The target was an anti-sigma factor antagonist from Bacteroidota, or possibly a single domain of that protein. Its binding site was largely helical, with exposed hydrophobic side chains set among polar residues and short loops.

Target sequence: MEFTYKIEEKKDYCVLHFSGNLIEKSQALEMFDRFEELLNKDCKKFVIDMAGFKYMNSTGLNTLITILTKARKSGGEAIIASVPDNIKSLMLITKLNNIFTIAGNESEAEKLFLKEA

The binder was an antibody Fv with a heavy chain (HC) and a light chain (LC), each numbered sequentially.

Starting design: VH: QVQLVQSGAEVKKPGSSVKVSCKASGGNSYGYPLGWVRQAPGQGLEWVGSVWPIFNEINYARKFQGRVTITADKSSNIAYMELTSLRFEDTAVYYCARRSEDLEPIPSLESLFILGVWGQGTTVTVSS VL: QSALTQPPSASGSPGQSVTISCTGTYNDGINMDYVSWYQQHAGKVPKLMIFEASKRPSGVPDRFSGSKSGNTASLTVSGLQAEDEADYYCSSYDNTNKRIVFGGGTKLTVL

The predicted pose of the binder on its target:
Amino acid sequence: MEFTYKIEEKKDYCVLHFSGNLIEKSQALEMFDRFEELLNKDCKKFVIDMAGFKYMNSTGLNTLITILTKARKSGGEAIIASVPDNIKSLMLITKLNNIFTIAGNESEAEKLFLKEA
Amino acid sequence: QVQLVQSGAEVKKPGSSVKVSCKASGGNSYGYPLGWVRQAPGQGLEWVGSVWPIFNEINYARKFQGRVTITADKSSNIAYMELTSLRFEDTAVYYCARRSEDLEPIPSLESLFILGVWGQGTTVTVSS
Amino acid sequence: QSALTQPPSASGSPGQSVTISCTGTYNDGINMDYVSWYQQHAGKVPKLMIFEASKRPSGVPDRFSGSKSGNTASLTVSGLQAEDEADYYCSSYDNTNKRIVFGGGTKLTVL
Repeated sequence: MEFTYKIEEKKDYCVLHFSGNLIEKSQALEMFDRFEELLNKDCKKFVIDMAGFKYMNSTGLNTLITILTKARKSGGEAIIASVPDNIKSLMLITKLNNIFTIAGNESEAEKLFLKEA
Repeated sequence: QVQLVQSGAEVKKPGSSVKVSCKASGGNSYGYPLGWVRQAPGQGLEWVGSVWPIFNEINYARKFQGRVTITADKSSNIAYMELTSLRFEDTAVYYCARRSEDLEPIPSLESLFILGVWGQGTTVTVSS
Repeated sequence: QSALTQPPSASGSPGQSVTISCTGTYNDGINMDYVSWYQQHAGKVPKLMIFEASKRPSGVPDRFSGSKSGNTASLTVSGLQAEDEADYYCSSYDNTNKRIVFGGGTKLTVL
């Protein structure tokens, strides 16, 4: 229920594993601090793994958009992976599937980053 | 392209209430925020409040806090704005408006609040 | 007082260019990269002319252009025509306070 995250640094990209519910800005403040540290270490390619993710509101949505925008501003990209059906439906209804690159899982996201090179 | 069709004009007495409807047709509108904007005669555009139906998130301009209620019925694609304790200065055209579906992909949350589609307006006249 | 400030009027002769400014007041959380411009003829509903500071929706003539510099967005109407006589509003979303903000409007007169 509570939002939690885990960071996994890979050779050519970073993974943000999201779990739980993201409904308030305060839930993501520590995650954003760590995300900025990754950007400063020149990690610019991100996979947002949503397999454990349950629910978000407009604040949660803005969190995803902000990660994408900051990654792109740094010359990188963010790919959303393992999106649960309820979140996938939310993204289709709001037309946000048109601004995010969506992969079935992390392995597919990695292939998309390699194709981009 | 979605169209927004509003309820008809209303003449109301001071102290009464008005409820304006806004129906989306030709598309799914509950995924985008819907804004309510009014314009008194000879005046500019003034935001009244907004609803984002899929999240059931509602915000009101401070000026109207306590007198306005905005709701949305996701099953019918109809949103409502009710304004109570009407005053003469509430005489205005009331619009609903939202993002059009044909704009480019969203680079930010702010872009969801671009008002590309407008209802025809509902004239509310407050007269004794 | 609006968080977006516009001049109350502007004017030009046919064929000239007119620029209307929209300035954010103080640090109110408005990102001027996402300013929209609306045209409204008397008795008509507003029409979106520019979004995201400089983009034109399909069907808007290219003589309407938008730009921003610092905390000021600008709408420029070139090759001014009689039908451009209207009220023009800038607008943006304040994500901090969860509100849509409009400028006070500019009445454009074609001389």

Every structure here was computed rather than measured, and every verdict on binding is a prediction from the modelled interface. Each mutant was built on and compared with the best design so far, called the template.

## Mutant 1: HC G31->P, HC I54->F, LC N95->S

HC G31, in CDR-H1, grazed target I93 and T94, while HC I54, in CDR-H2, rested on L90 and I93. LC N95, in CDR-L3, only brushed target N62. The takeaway for this trio was that predicted binding improved, and it became the template.

HC P31 packed against target I93, HC F54 spread over N86, I87 and L90, and LC S95 stayed marginal. LC K98 gained a hydrogen bond to target T59, while HC Y32, W52 and P105 lost their respective packing on target K95, L61 and I99. Better coverage of the hydrophobic helix around L90 may have helped, but no single mutation could take the credit.

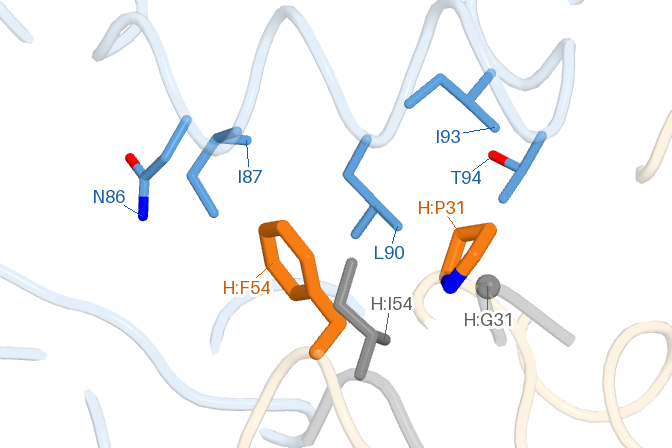
HC I54->F and G31->P beside target N86, I87, L90, I93 and T94, with old side chains gray, new ones orange and target residues blue. Each close-up shows one of several predicted models, with close polar atoms joined by dashes; the text counts only contacts that most of the models share.

## Mutant 2: HC F54->Y, P107->Y, L109->A

HC F54 covered target N86, I87 and L90. In CDR-H3, P107 skimmed target I65, T69 and I99, and L109 leaned on N62. Placed in the template, these mutations shifted predicted binding very unfavorably and were dropped.

HC Y54 kept target L90 and hydrogen-bonded to the N86 backbone, but left I87. HC Y107 reached target I99, A109 still met N62, and E57 gained packing and a hydrogen bond with N57. The added polar contacts may not have repaid the loss of leucine's bulk or proline's rigidity.

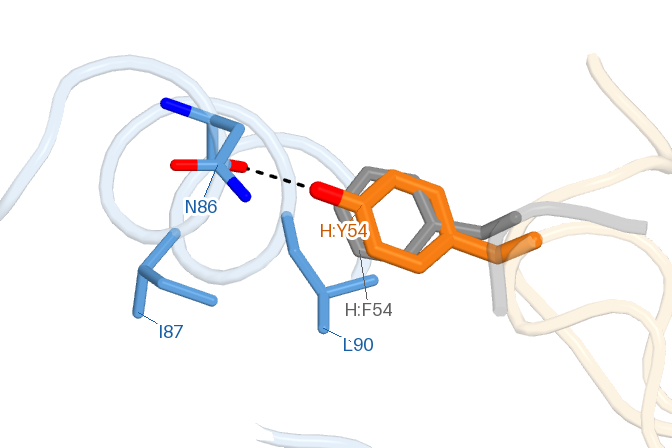
HC F54->Y beside target N86, I87 and L90.

## Mutant 3: HC F55->S

HC F55, in CDR-H2, nestled among target M56, N57, S58, L61 and L90. Modelled with the target, the serine variant appeared to be a far weaker binder and was set aside.

It could not be placed reliably on the target. The phenyl ring had bridged a loop and neighboring helices, and a small polar side chain probably left that space unfilled.

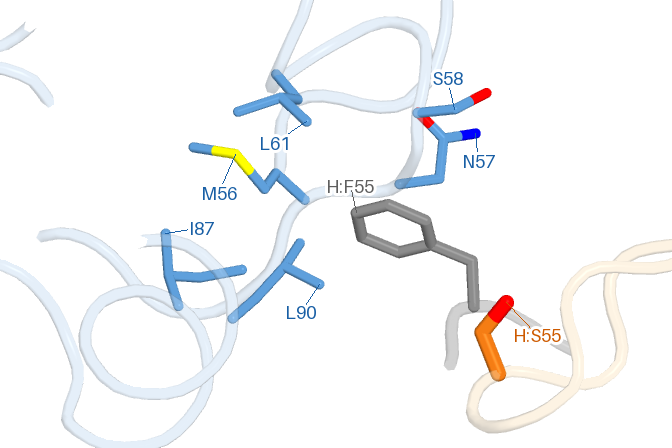
HC F55->S laid onto the template's pose, with target M56, N57, S58, L61, I87 and L90.

## Mutant 4: HC Y32->K

HC Y32, in CDR-H1, lay against target T94. The sequence containing Y32->K was predicted to bind much more loosely, so the tyrosine stayed.

No dependable binding pose emerged. The ring may have supported the surrounding loops, or lysine's positive charge may have been unwelcome near target K95.

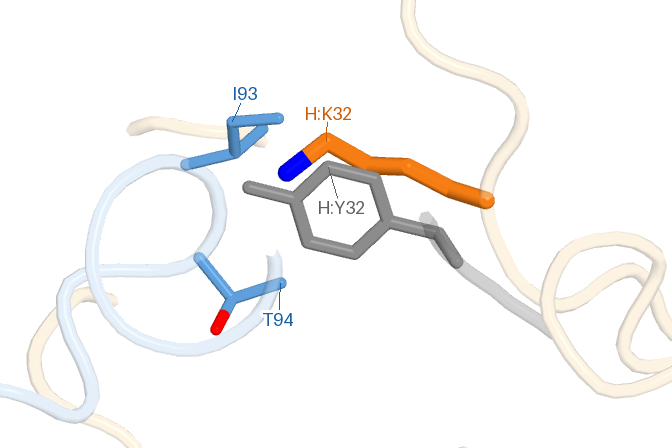
HC Y32->K laid onto the template's pose, with target I93 and T94.

## Mutant 5: HC F55->L

Here leucine replaced the ring that sat among target M56, N57, S58, L61 and L90. The upshot was a sharp deterioration in predicted binding, and the template stood.

HC L55 retained target N57, S58 and L90 but fell short of M56 and L61. HC F54 also slipped off target I87, while HC L109 picked up S58. Together with the serine result, this suggested that the position needed phenylalanine's size and flat shape as well as its hydrophobicity.

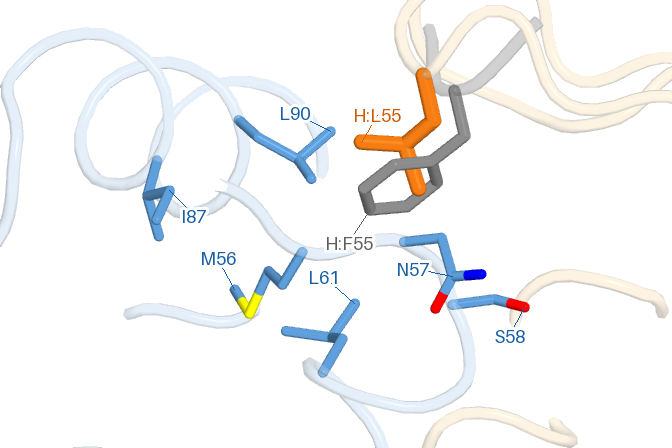
HC F55->L with target M56, N57, S58, L61, I87 and L90.

## Mutant 6: HC L109->F

HC L109 packed only against target N62. Putting phenylalanine there shifted predicted binding favorably, and this mutant became the template.

The ring stretched along the helix across target S58, N62 and I65. HC W52 regained target L61, although HC F54 lost I87. The broader side chain likely helped by covering more of the helix face, including the hydrophobic I65.

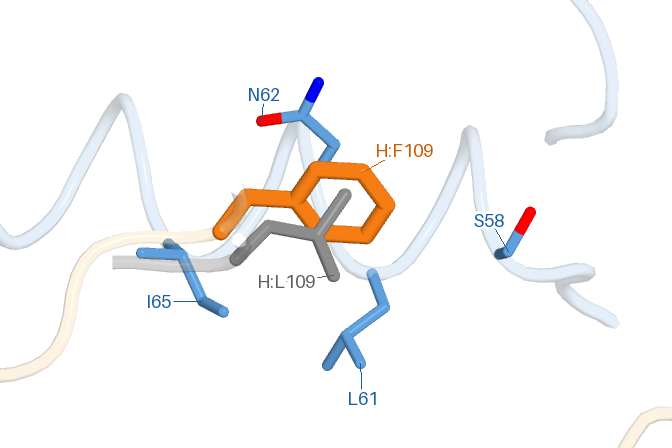
HC L109->F with target S58, L61, N62 and I65.

## Mutant 7: HC I106->S

HC I106, in CDR-H3, made only glancing contact with target I99. In the modelled complex, the serine variant looked like a stronger binder, and it took over as the template.

HC S106 merely brushed target L96 and I99, and HC Y30 settled against I93. The local contacts did not explain the gain. Perhaps a small polar residue suited a loop position where isoleucine had found little to bury itself against.

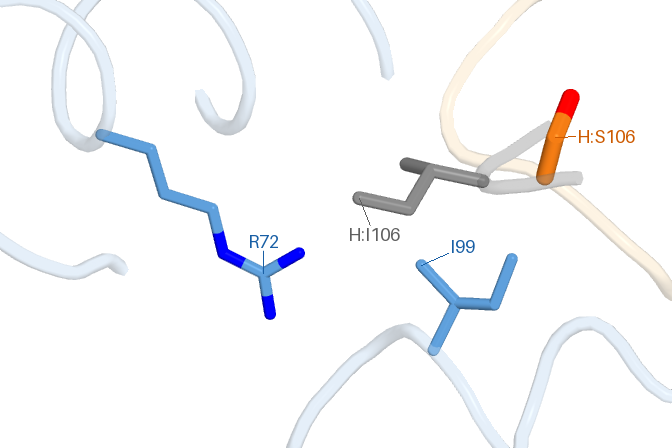
HC I106->S with target R72 and I99.

## Mutant 8: HC Y30->F

HC Y30, in CDR-H1, rested on target I93. The sequence containing Y30->F was predicted to bind about as tightly as the template and was not kept.

HC F30 had no lasting contact with the target, but HC N28 took up packing on I93. That exchange may have offset the loss.

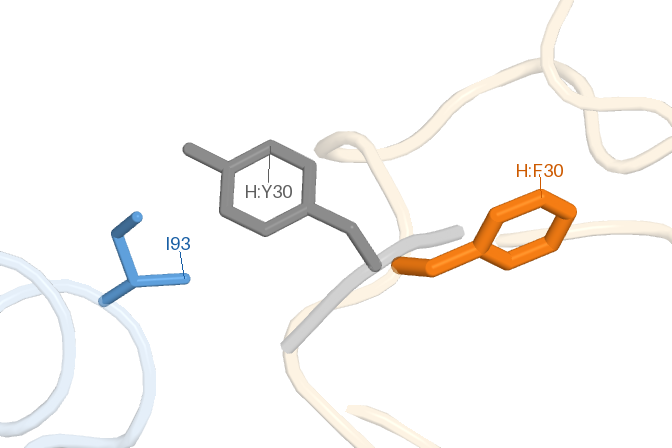
HC Y30->F beside target I93.

## Mutant 9: HC P105->S, HC F109->P, LC S95->N

In CDR-H3, P105 sat against target K95 and I99, and F109 covered S58, N62 and I65. LC S95 grazed target N62. The verdict on this set was that predicted binding deteriorated badly, and it was discarded.

The complex had no trustworthy pose. Removing one proline and introducing another could have reshaped CDR-H3, and the useful ring at HC 109 was gone too. The individual effects could not be separated.

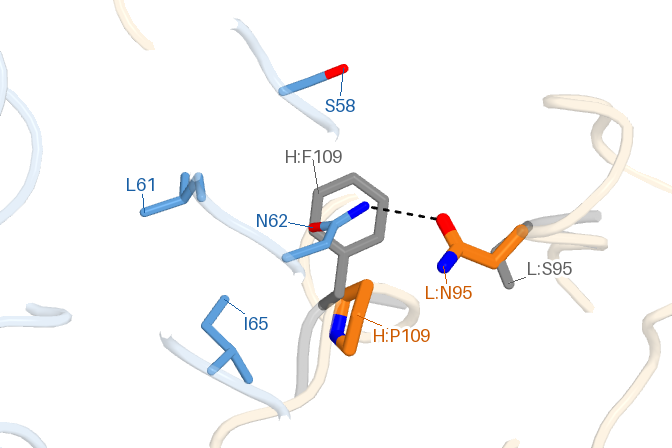
HC F109->P and LC S95->N with target S58, L61, N62 and I65.

## Mutant 10: LC T96->D

LC T96, in CDR-L3, had no consistent contact with the target. Aspartate at this position left predicted binding about where it was, so the template did not change.

LC D96 did form a salt bridge with target K25. Exposed charge pairs often gain little because both partners were already well hydrated, which may have been the case here.

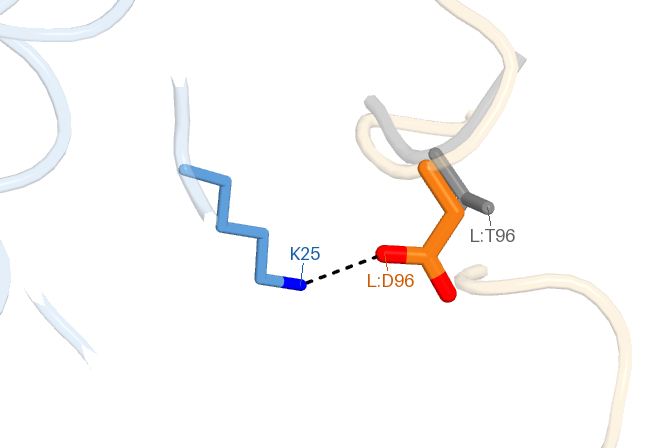
LC T96->D beside target K25.

## Mutant 11: HC F54->D, E57->Q, S106->K

HC F54 packed on target N86 and L90, and HC S106 skimmed L96 and I99. HC E57, in CDR-H2, lay against target S58 and hydrogen-bonded to its backbone and side chain. As modelled, this variant seemed a much weaker binder, and it went no further.

Its position on the target was uncertain. Aspartate would be a poor partner for target L90, glutamine a weaker hydrogen-bond acceptor for S58, and lysine might be repelled by nearby R72. Any of these could have contributed.

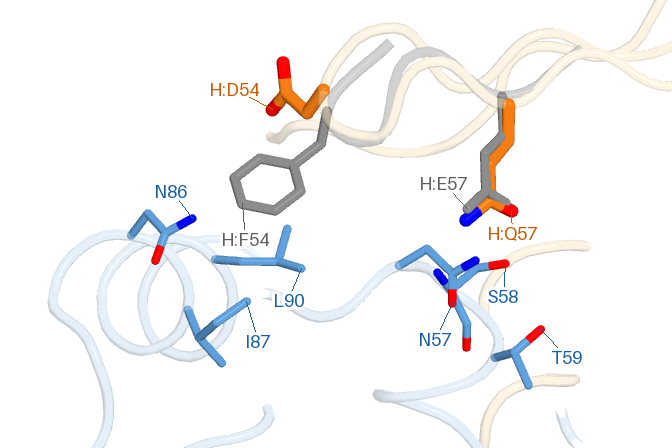
HC E57->Q and F54->D laid onto the template's pose, with target N57, S58, T59, N86, I87 and L90.

## Mutant 12: HC Y30->L, E101->G, L112->W

HC Y30 leaned on target I93, while in CDR-H3, E101 just reached target K95 and L112 brushed L61. This sequence was expected to bind with roughly unchanged tightness and was not carried forward.

HC L30 and G101 made no stable target contacts, but W112 packed against target L61, L90, T94 and L96. Its gains may have been cancelled by the other mutations or by the cost of fitting so large a ring. Tryptophan was not tried alone.

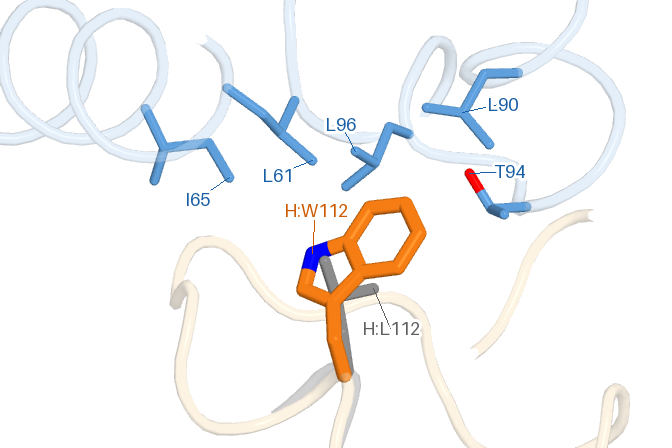
HC L112->W with target L61, I65, L90, T94 and L96.

## Mutant 13: HC F109->Y

HC F109 spanned target S58, N62 and I65. The takeaway for F109->Y was that predicted binding held steady, and phenylalanine remained.

Tyrosine kept those contacts and added target L61. The shared aromatic ring probably did the work, with the hydroxyl tolerated but unrewarded.

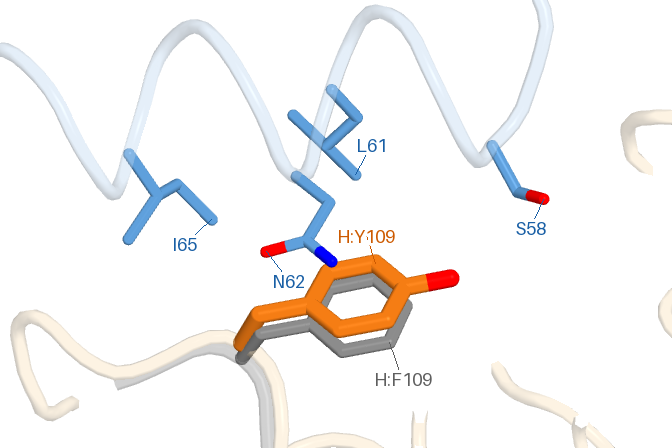
HC F109->Y with target S58, L61, N62 and I65.

## Mutant 14: LC S95->M

LC S95 lay at the edge of the interface, just within reach of target N62. Placed in the template, methionine left predicted binding essentially unmoved and was not adopted.

The longer side chain still only grazed target N62. As with asparagine and serine, it apparently found little to grip.

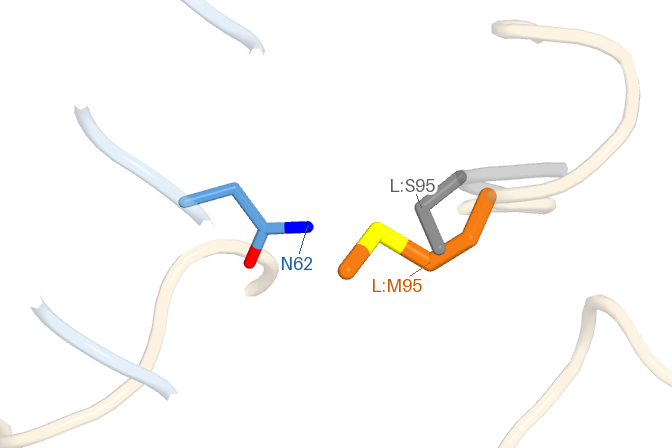
LC S95->M beside target N62.

## Mutant 15: HC S108->T

HC S108, in CDR-H3, made faint contact with target I65. Modelled in the complex, the threonine variant seemed no different as a binder, so serine stayed.

The contact with target I65 remained faint, suggesting that the extra methyl group buried little new surface.

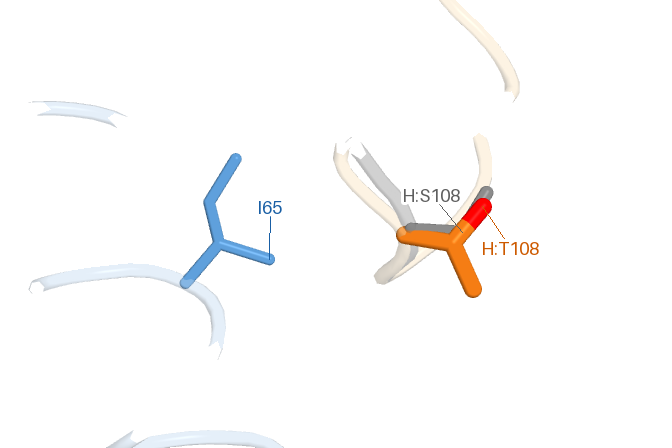
HC S108->T beside target I65.

## Mutant 16: HC F55->Y, P105->Y, S108->Y

HC F55 fitted against target N57, S58, L61 and L90. HC P105 met target K95 and I99, and HC S108 brushed I65. The sequence containing all three tyrosines was predicted to bind far more loosely, and the template was retained.

HC Y105 packed on target T94, K95, L96 and I99 and hydrogen-bonded to the T94 backbone, while Y108 only skimmed I65 and T69. HC P31 gained target T94, but P107 lost I99. HC Y55 lost target L61, as leucine had, so a poorer fit there was one plausible cause. Replacing the proline in CDR-H3 was another.

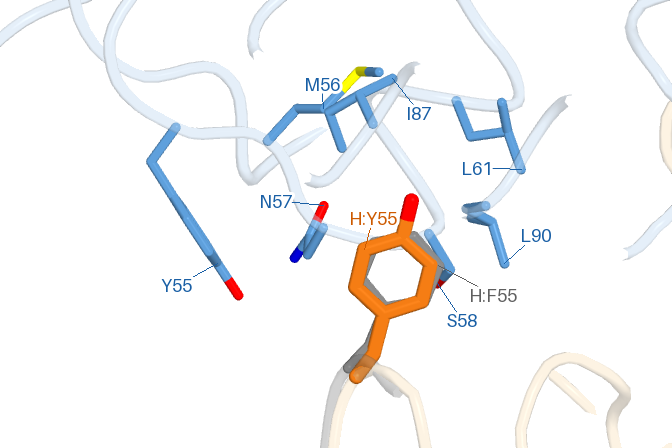
HC F55->Y with target Y55, M56, N57, S58, L61, I87 and L90.

## What the predictions favored

The best design was mutant 7, carrying HC G31->P, I54->F, I106->S and L109->F, plus LC N95->S. Its modelled interface was well defined, and its predicted binding was far better than that of the starting design.

Final design: VH: QVQLVQSGAEVKKPGSSVKVSCKASGGNSYPYPLGWVRQAPGQGLEWVGSVWPFFNEINYARKFQGRVTITADKSSNIAYMELTSLRFEDTAVYYCARRSEDLEPSPSFESLFILGVWGQGTTVTVSS VL: QSALTQPPSASGSPGQSVTISCTGTYNDGINMDYVSWYQQHAGKVPKLMIFEASKRPSGVPDRFSGSKSGNTASLTVSGLQAEDEADYYCSSYDSTNKRIVFGGGTKLTVL

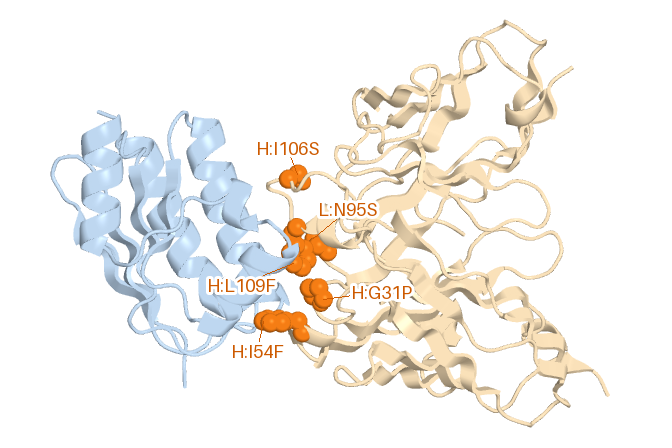
The whole final complex, with the target pale blue, the binder pale orange and side chains that differ from the start as orange spheres.

The predictions favored aromatic coverage of the target's helices, mainly by the heavy chain. Phenylalanine at HC 55 filled the space among target N57, S58, L61 and L90, beside HC W52 on S58 and L61. HC Y32 was worth keeping against target T94, and either phenylalanine or tyrosine suited HC 109, across S58, N62 and I65. At HC 106, small polar serine was preferred to isoleucine.

Other features had less direct support, since they changed only in groups. HC F54 covered target N86 and L90, HC P31 met I93, and HC E57 hydrogen-bonded to S58. HC P105 and P107 packed on target I99, with the P107 backbone hydrogen-bonding to T69.

The clearest things to avoid were smaller side chains at HC 55 and lysine at HC 32. Every combination that replaced HC F54, P105 or P107 also fared badly in the models. The substitutions tried at HC 30 and 108, and methionine or aspartate at LC 95 and 96 respectively, brought no predicted gain, even when they added a salt bridge.